# Minibinder swaps against bacterial pseudouridine-5-phosphate glycosidase

Target sequence: MVIAAMAGIRIFATGGIGGVHRGAETSFDVSADLQELAQTSVAVVCAGAKSILDLRLTMEYLETHGVPVIGYQTDRLPAFFTRRSVVPVNYRLDSTAEMARVLHAKWAMGLQGGVVIANPIPQEFAMPEMEIDAAIGEALEDAQRQGIGGKETTPFLLSRVNALTGGNSLTANIALVLNNARLASGVARELAALA

Starting binder: GVELLLLPVRDGEWVAVLEPLTPEQARELADLIDPVVYARLDEDGRIISYVARDDEVEIFRSTDLEEVSRAVREYLASR

The two are predicted to dock like this:
Amino acid sequence: MVIAAMAGIRIFATGGIGGVHRGAETSFDVSADLQELAQTSVAVVCAGAKSILDLRLTMEYLETHGVPVIGYQTDRLPAFFTRRSVVPVNYRLDSTAEMARVLHAKWAMGLQGGVVIANPIPQEFAMPEMEIDAAIGEALEDAQRQGIGGKETTPFLLSRVNALTGGNSLTANIALVLNNARLASGVARELAALA
Amino acid sequence: GVELLLLPVRDGEWVAVLEPLTPEQARELADLIDPVVYARLDEDGRIISYVARDDEVEIFRSTDLEEVSRAVREYLASR
């Protein structure tokens, strides 16, 4: 993630943040995204962590580094292709105006570090949790068999999950990115009005 | 290099979309016919310049986003 290199831009949208890969406890794979969020005073709108990641470990990392996770109209962390997980968010806010006021106050007080705004995938594009979990499990096995690691892990797993879901995960990914970009624009508009 | 879409919101505020998008997807988000603005990145993820394109044809590029923003306004006024 290149948030720190974009001086003057404070609000970002992505599909899902990087995080701790499933199985990372033996490989210690922590995404550069998490490290950048800990050090940069920006807001990132996303549908949670990418589906191939361990949501609980990712939340633990964010909490340890003081990065709040705010659910937009949800009290549960979205799981990328599904709207809710068993993992709670730190805070829930229900409007872009509320989001903007929180960001304005945080930055006016000089509080360092990023904010995650977790925005569930639109309902009509949400995928069944069991189907996604099965596809991810198979993709992880394929990656291990092929010796996929490092920087190649995420693109390989996302490609395999898409193939295993008959293209549905690509459609869902596009929809959630567009949905996040629209929410981020709303927050930015409200934030500009407060300046 | 990678190019990231920049969405103009108001009064100099921008939102960066941290996913590479097709030109069609970028235009849908920009709510524009054209031009669309992108941040160009080097291999290290640093911004090397900003570029504006009208129907995928580059009309202006600069290391200064304000110059690109001004160029887009002037381009639209001349059409």

Every structure and binding outcome here was predicted by computation, and none was measured.

## Round 1: W14I/A16F

On the binder's second strand, Trp14 rested against target Ile9, while Ala16 touched target Phe12 and made backbone hydrogen bonds with Ile11 and Ala13. The pair came out far behind the starting design in the prediction, with no reliable bound arrangement. Phenylalanine may have crowded the paired strands, though the loss of tryptophan could also have mattered.

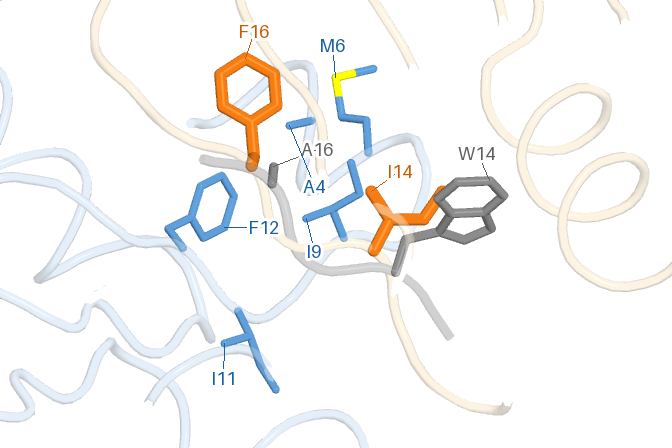
W14I/A16F near target Ile9, Ile11 and Phe12, with old side chains gray, new ones orange and target residues blue. The close-ups each come from a single predicted structure, whose polar contacts are dashed; the text counts only contacts that most of the models share.

## Round 2: L18M/G45V

In the binder's loops, Leu18 touched target Met1 and Phe12 and hydrogen-bonded to the Ala13 backbone, while Gly45 grazed target Val2. The prediction put this variant behind the start. Met18 kept those contacts and added target Ile3, and Val45 settled against Val2, so the extra contacts did not explain the setback.

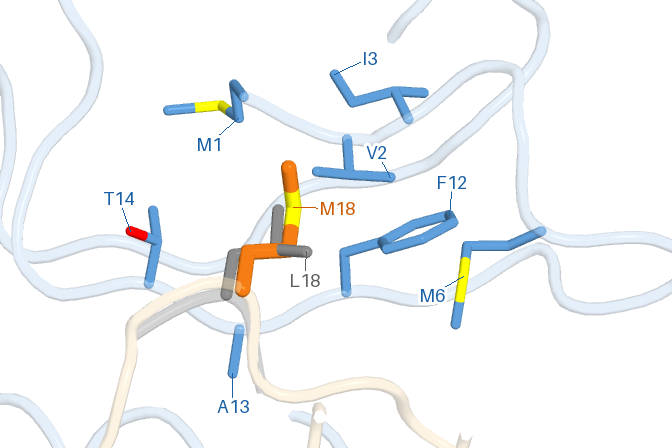
L18M among target Met1, Ile3, Phe12 and Ala13.

## Round 3: E13Q/I47V

Binder Glu13, on the second strand, formed a salt bridge with target Arg10 and touched Ala192; loop residue Ile47 lay against target Met6. This variant came out ahead in the prediction and became the current lead, carrying both swaps forward.

Val47 reached target Ala5 as well as Met6. Gln13 lost the salt bridge and only brushed Ala192, and the binder's own Arg10 left target Arg189. The smaller valine may have fitted the nonpolar helix surface better, but neither swap was tested alone.

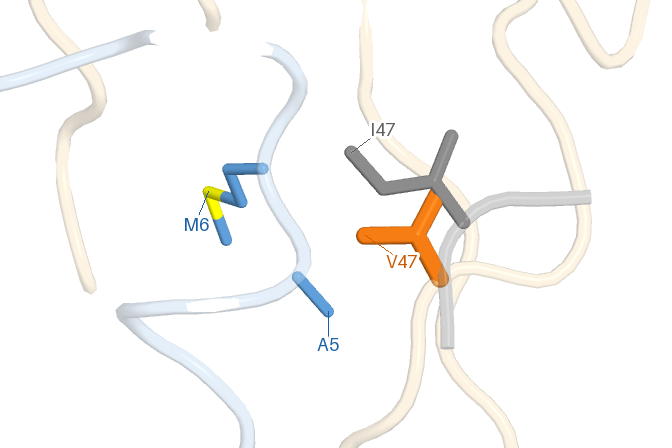
I47V beside target Ala5 and Met6.

## Round 4: P20V/R46K

Both binder positions lay in loops, where Pro20 skimmed target Thr26 and Arg46 had no lasting partner. The swaps landed far behind the current lead in the prediction. Neither new residue held a target contact, and binder Glu19 lost its packing against target Thr14. Removing proline may have loosened that loop, although the lysine's share was unknown.

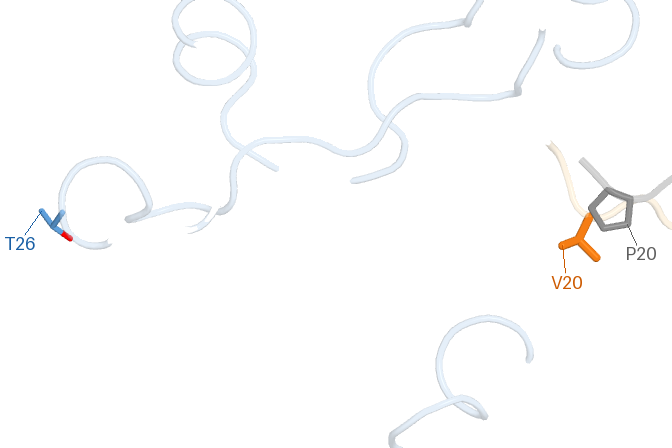
P20V near target Thr26.

## Round 5: D31Q

Asp31, in the binder's first helix, made no consistent contact with the target. With glutamine there, the design came out far behind in the prediction. Gln31 found no partner either, leaving the drop unexplained by contacts.

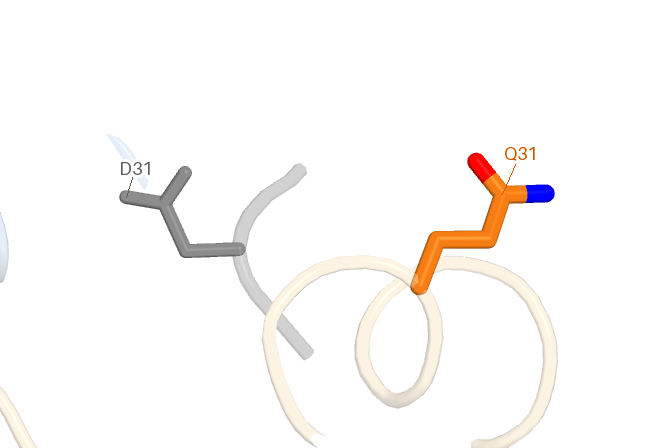
D31Q, with the old binder laid onto the new pose and no target residue close enough to draw.

## Round 6: Q25F/E28R

Along the same binder helix, Gln25 leaned on target Ile174, and Glu28 lightly touched target Leu178 and Arg182. In the prediction the pair fell far behind and could not be placed with confidence. Arg28 might have repelled target Arg182, or Phe25 might have been too bulky.

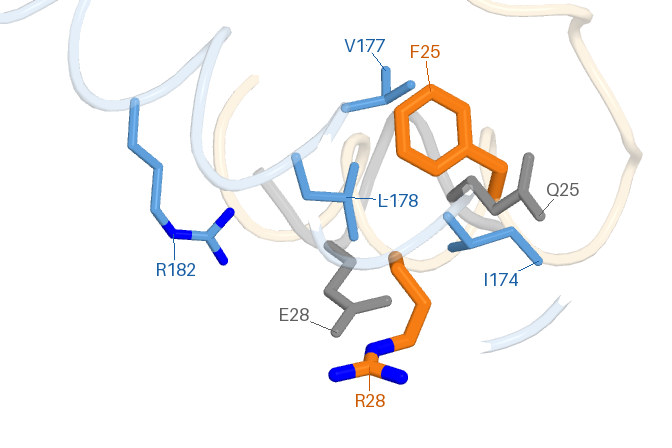
Q25F/E28R laid onto the earlier design's pose, near target Ile174, Leu178 and Arg182.

## Round 7: V9W

Val9, on the binder's first strand, sat against target Ala188 and Arg189. Tryptophan left the design far behind the current lead in the prediction. No dependable complex emerged, probably because the large ring had too little room against the target helix.

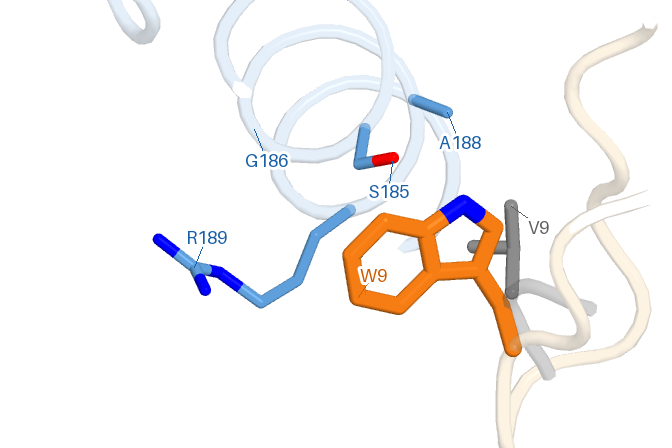
V9W beside target Ser185, Ala188 and Arg189.

## Round 8: L7F/D31G

Binder Leu7, also on the first strand, touched target Ala181, while helical Asp31 had no steady partner. This combination came out far behind in the prediction, with its placement uncertain. Phenylalanine could have crowded Ala181 and glycine could have weakened the binder helix; replacing Asp31 alone had already been costly.

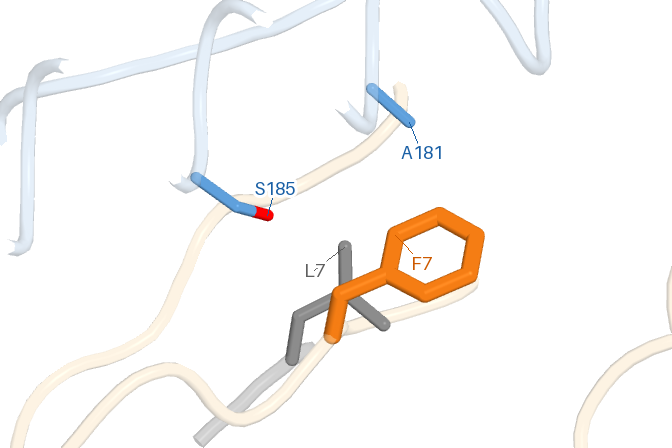
L7F near target Ala181 and Ser185.

## Round 9: L7R

This swap changed only binder Leu7, the neighbor of target Ala181. The prediction placed it far behind the current lead and yielded no trustworthy pose. A charged arginine was likely hard to bury where leucine had covered a small nonpolar side chain.

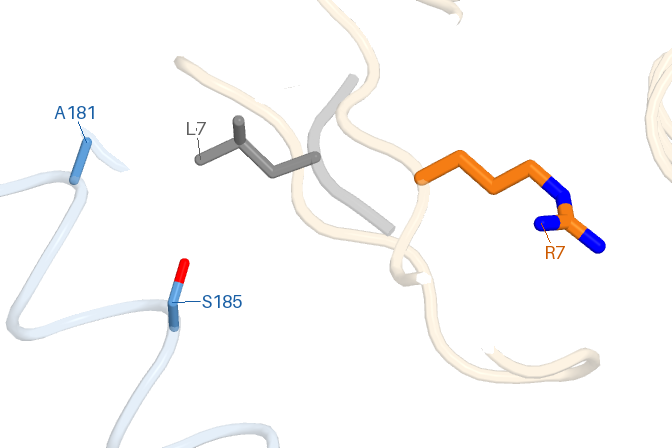
L7R laid onto the earlier design's pose, by target Ala181 and Ser185.

## Round 10: V9A

Binder Val9, in contact with target Ala188 and Arg189, was shortened to alanine. The result came out behind in the prediction. Ala9 kept both partners, and binder Arg10 regained target Arg189. Given the larger loss with tryptophan, valine seemed to fill a shallow space that alanine underfilled.

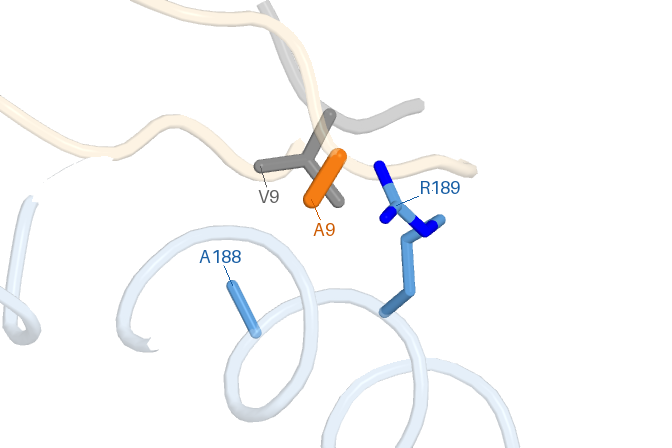
V9A against target Ala188 and Arg189.

## Round 11: L18P/V47I

In the current lead, Leu18 touched target Phe12 and Phe28 and shared a backbone hydrogen bond with Ala13; Val47 covered target Ala5 and Met6. These loop swaps finished far behind in the prediction.

Pro18 touched only target Thr14, Ile47 merely grazed target Ala4, and binder Gln13 gained packing on target Ala192. Proline lacks a backbone amide hydrogen and restricts the chain, so the lost Ala13 bond was a plausible cause, though this swap was not isolated.

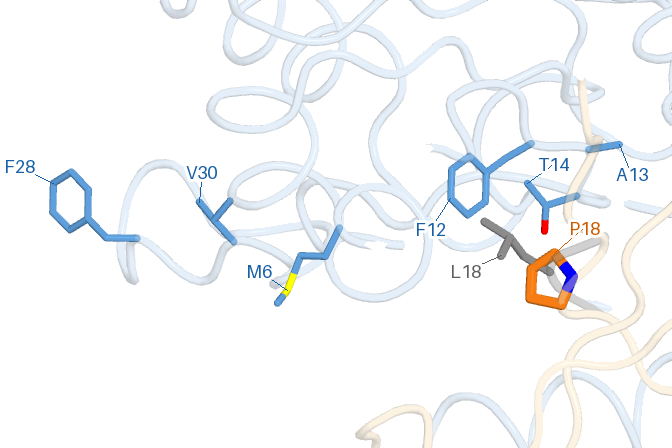
L18P near target Phe12, Ala13, Thr14 and Phe28.

## Round 12: E28G/V47I

Binder Glu28 brushed target Leu178 and Arg182, and binder Val47 rested on target Ala5 and Met6. The variant came out about level with the current lead in the prediction and was not kept.

Gly28 hydrogen-bonded to Arg182 through its backbone, Ile47 retained both of valine's partners, and binder Leu18 gained target Met6. Unless the swaps offset each other, position 47 accepted either branched residue, which pointed toward proline as the trouble in round 11 and cautioned against crediting valine for round 3.

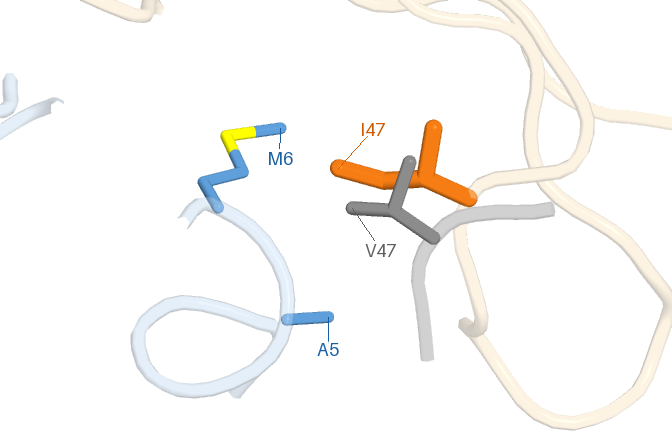
V47I next to target Ala5 and Met6.

## Round 13: V36P

Val36 lay in a binder loop without any regular target contact. Proline came out ahead in the prediction, and V36P joined E13Q/I47V in the current lead.

Pro36 also held no target contact, but binder Asp31 gained a salt bridge with target Arg182 and binder Leu32 packed against that same arginine. Binder Val47 lost target Met6. A stiffer loop may have positioned the preceding helix to meet both the charged tip and the hydrocarbon stem of Arg182.

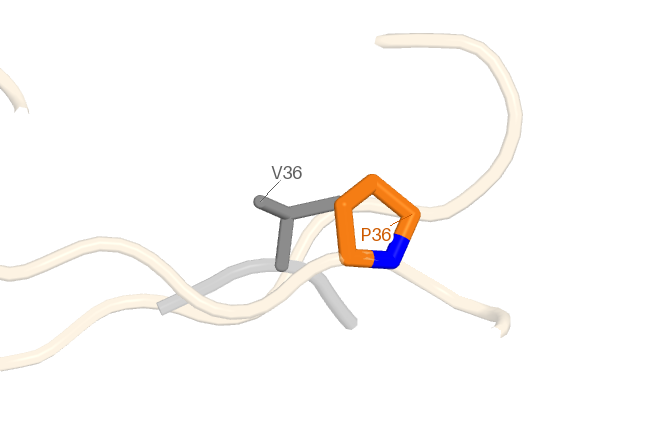
V36P, with no target residue near enough to draw.

## Round 14: P20A/Q25E

Binder Pro20 had no stable partner in the current lead, while binder Gln25 touched target Ile174. Together the swaps came out far behind in the prediction.

Ala20 stayed unengaged and Glu25 kept Ile174. Binder Gln13 and Val47 picked up target Ala192 and Met6, respectively, and binder Tyr50 hydrogen-bonded to the backbone of target Ala7. Those gains did not account for the result; a looser loop or the added charge might have.

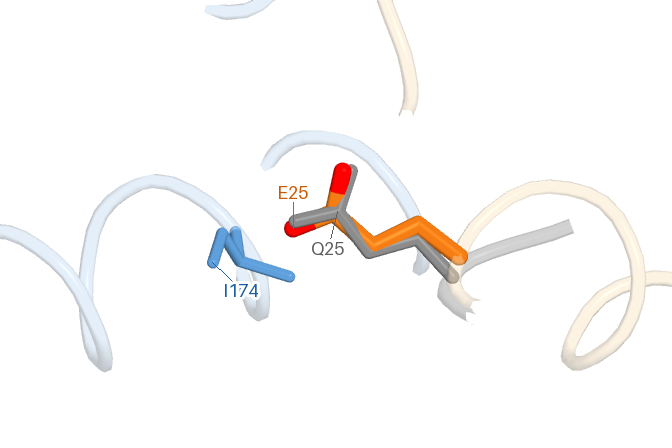
Q25E beside target Ile174.

## Round 15: L4K

Leu4, on the binder's first strand, lay against target Met6. Lysine sent the design far behind in the prediction. Lys4 still reached Met6, and binder Gln13 and Val47 gained target Ala192 and Met6, but binder Ala16 lost target Ile9 and the Asp31 salt bridge to target Arg182 disappeared. A charge on this greasy patch probably unsettled the wider fit.

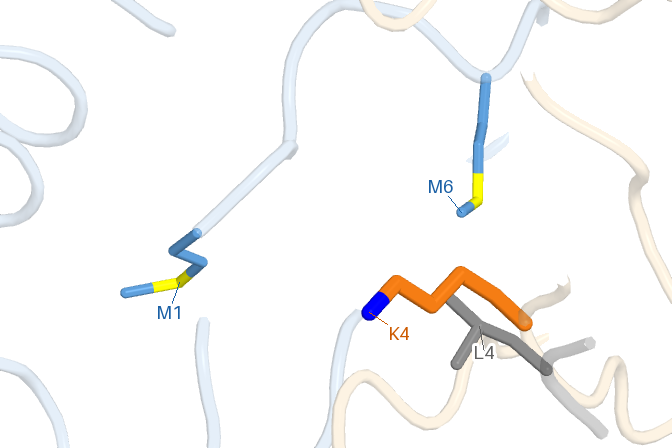
L4K near target Met1 and Met6.

## Round 16: P20E

Binder Pro20, lacking a persistent target contact, was replaced on its own. In the prediction, glutamate came out far behind the current lead. Glu20 made no lasting contact either. All three variants without this proline had dropped sharply, suggesting that it shaped the loop carrying binder Leu18 and Glu19.

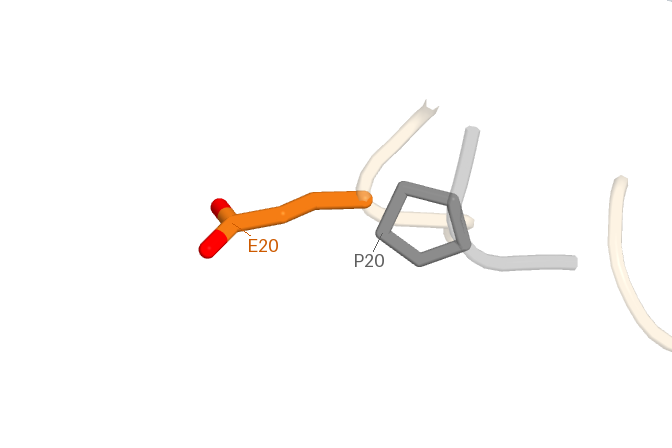
P20E, with no target residue within drawing distance.

## Round 17: L32A

Leu32, in the binder's first helix, pressed against target Arg182. Trimming it to alanine put the design behind in the prediction. Ala32 no longer held the arginine, and binder Asp31 lost its salt bridge, although binder Leu18 and Val47 gained target Thr14 and Met6, respectively. Leucine may have steadied Arg182 for pairing with the aspartate.

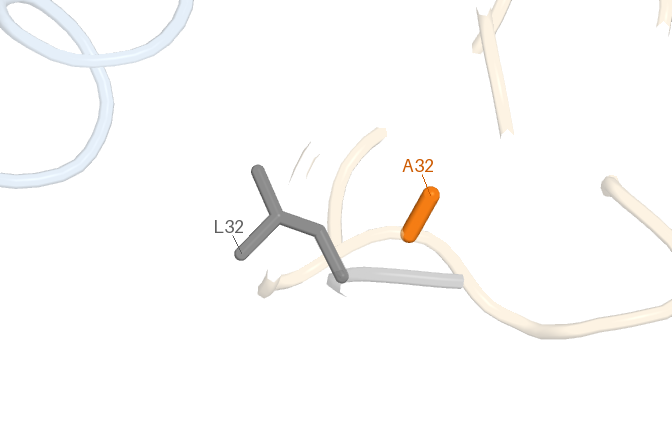
L32A, with the old binder laid onto the new pose and no target residue near enough to show.

## Round 18: R10P/W14R

On the binder's first two strands, Arg10 touched target Ala192 and Trp14 covered target Ile9. The pair came out behind the current lead in the prediction. Pro10 met target Arg189 instead, Arg14 only skimmed target Ile9 and Ile11, and binder Glu19 lost its packing on target Thr14. Either reduced nonpolar cover or a proline-distorted strand could have been responsible.

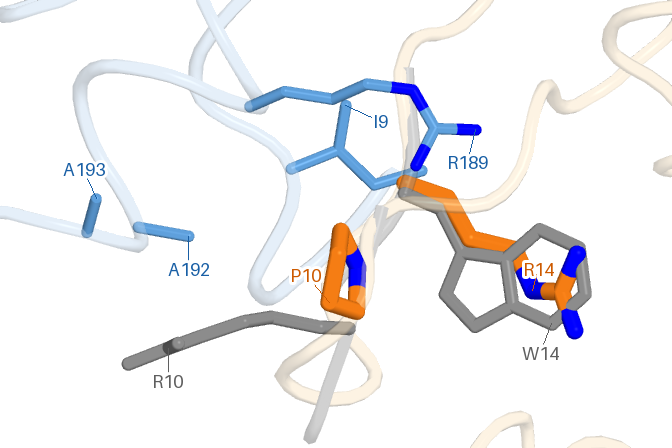
R10P/W14R near target Ile9, Arg189 and Ala192.

## The final design and what the predictions favored

The best design was the round 13 lead, E13Q/V36P/I47V, which came out far ahead of the start in the prediction and had a confidently modelled interface.

Final binder: GVELLLLPVRDGQWVAVLEPLTPEQARELADLIDPPVYARLDEDGRVISYVARDDEVEIFRSTDLEEVSRAVREYLASR

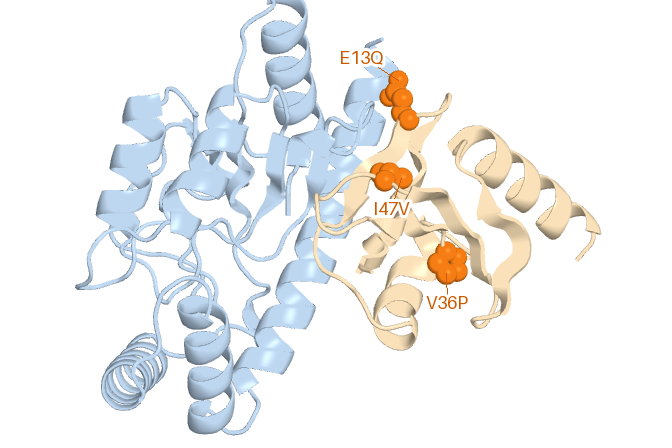
The final complex, with the target pale blue, the binder pale orange and side chains changed from the start as orange spheres.

The predictions favored a binder that paired backbones with target Ile11 and Ala13, using a small Ala16 and a nonpolar Leu18. Beside them, binder Glu19 hydrogen-bonded to target Thr14 and Gly15, apparently supported by a rigid Pro20.

Around that pairing, they favored fitted nonpolar side chains: binder Leu4 on target Met6, Leu6 and Trp14 on target Ile9, Leu7 on target Ala181, Val9 on target Ala188 and Arg189, and Val15 on target Ile11. Target Arg182 was best met by the binder's acidic Asp31 with Leu29 and Leu32, helped indirectly by Pro36. Binder positions 28 and 47 seemed to allow some variation.

The changes to avoid, by these predictions, were positive charges at binder positions 4 and 7, a much larger or a smaller residue at 9, shortening Leu32, replacing Pro20 or Asp31, and probably anything that disturbed the backbone pairing.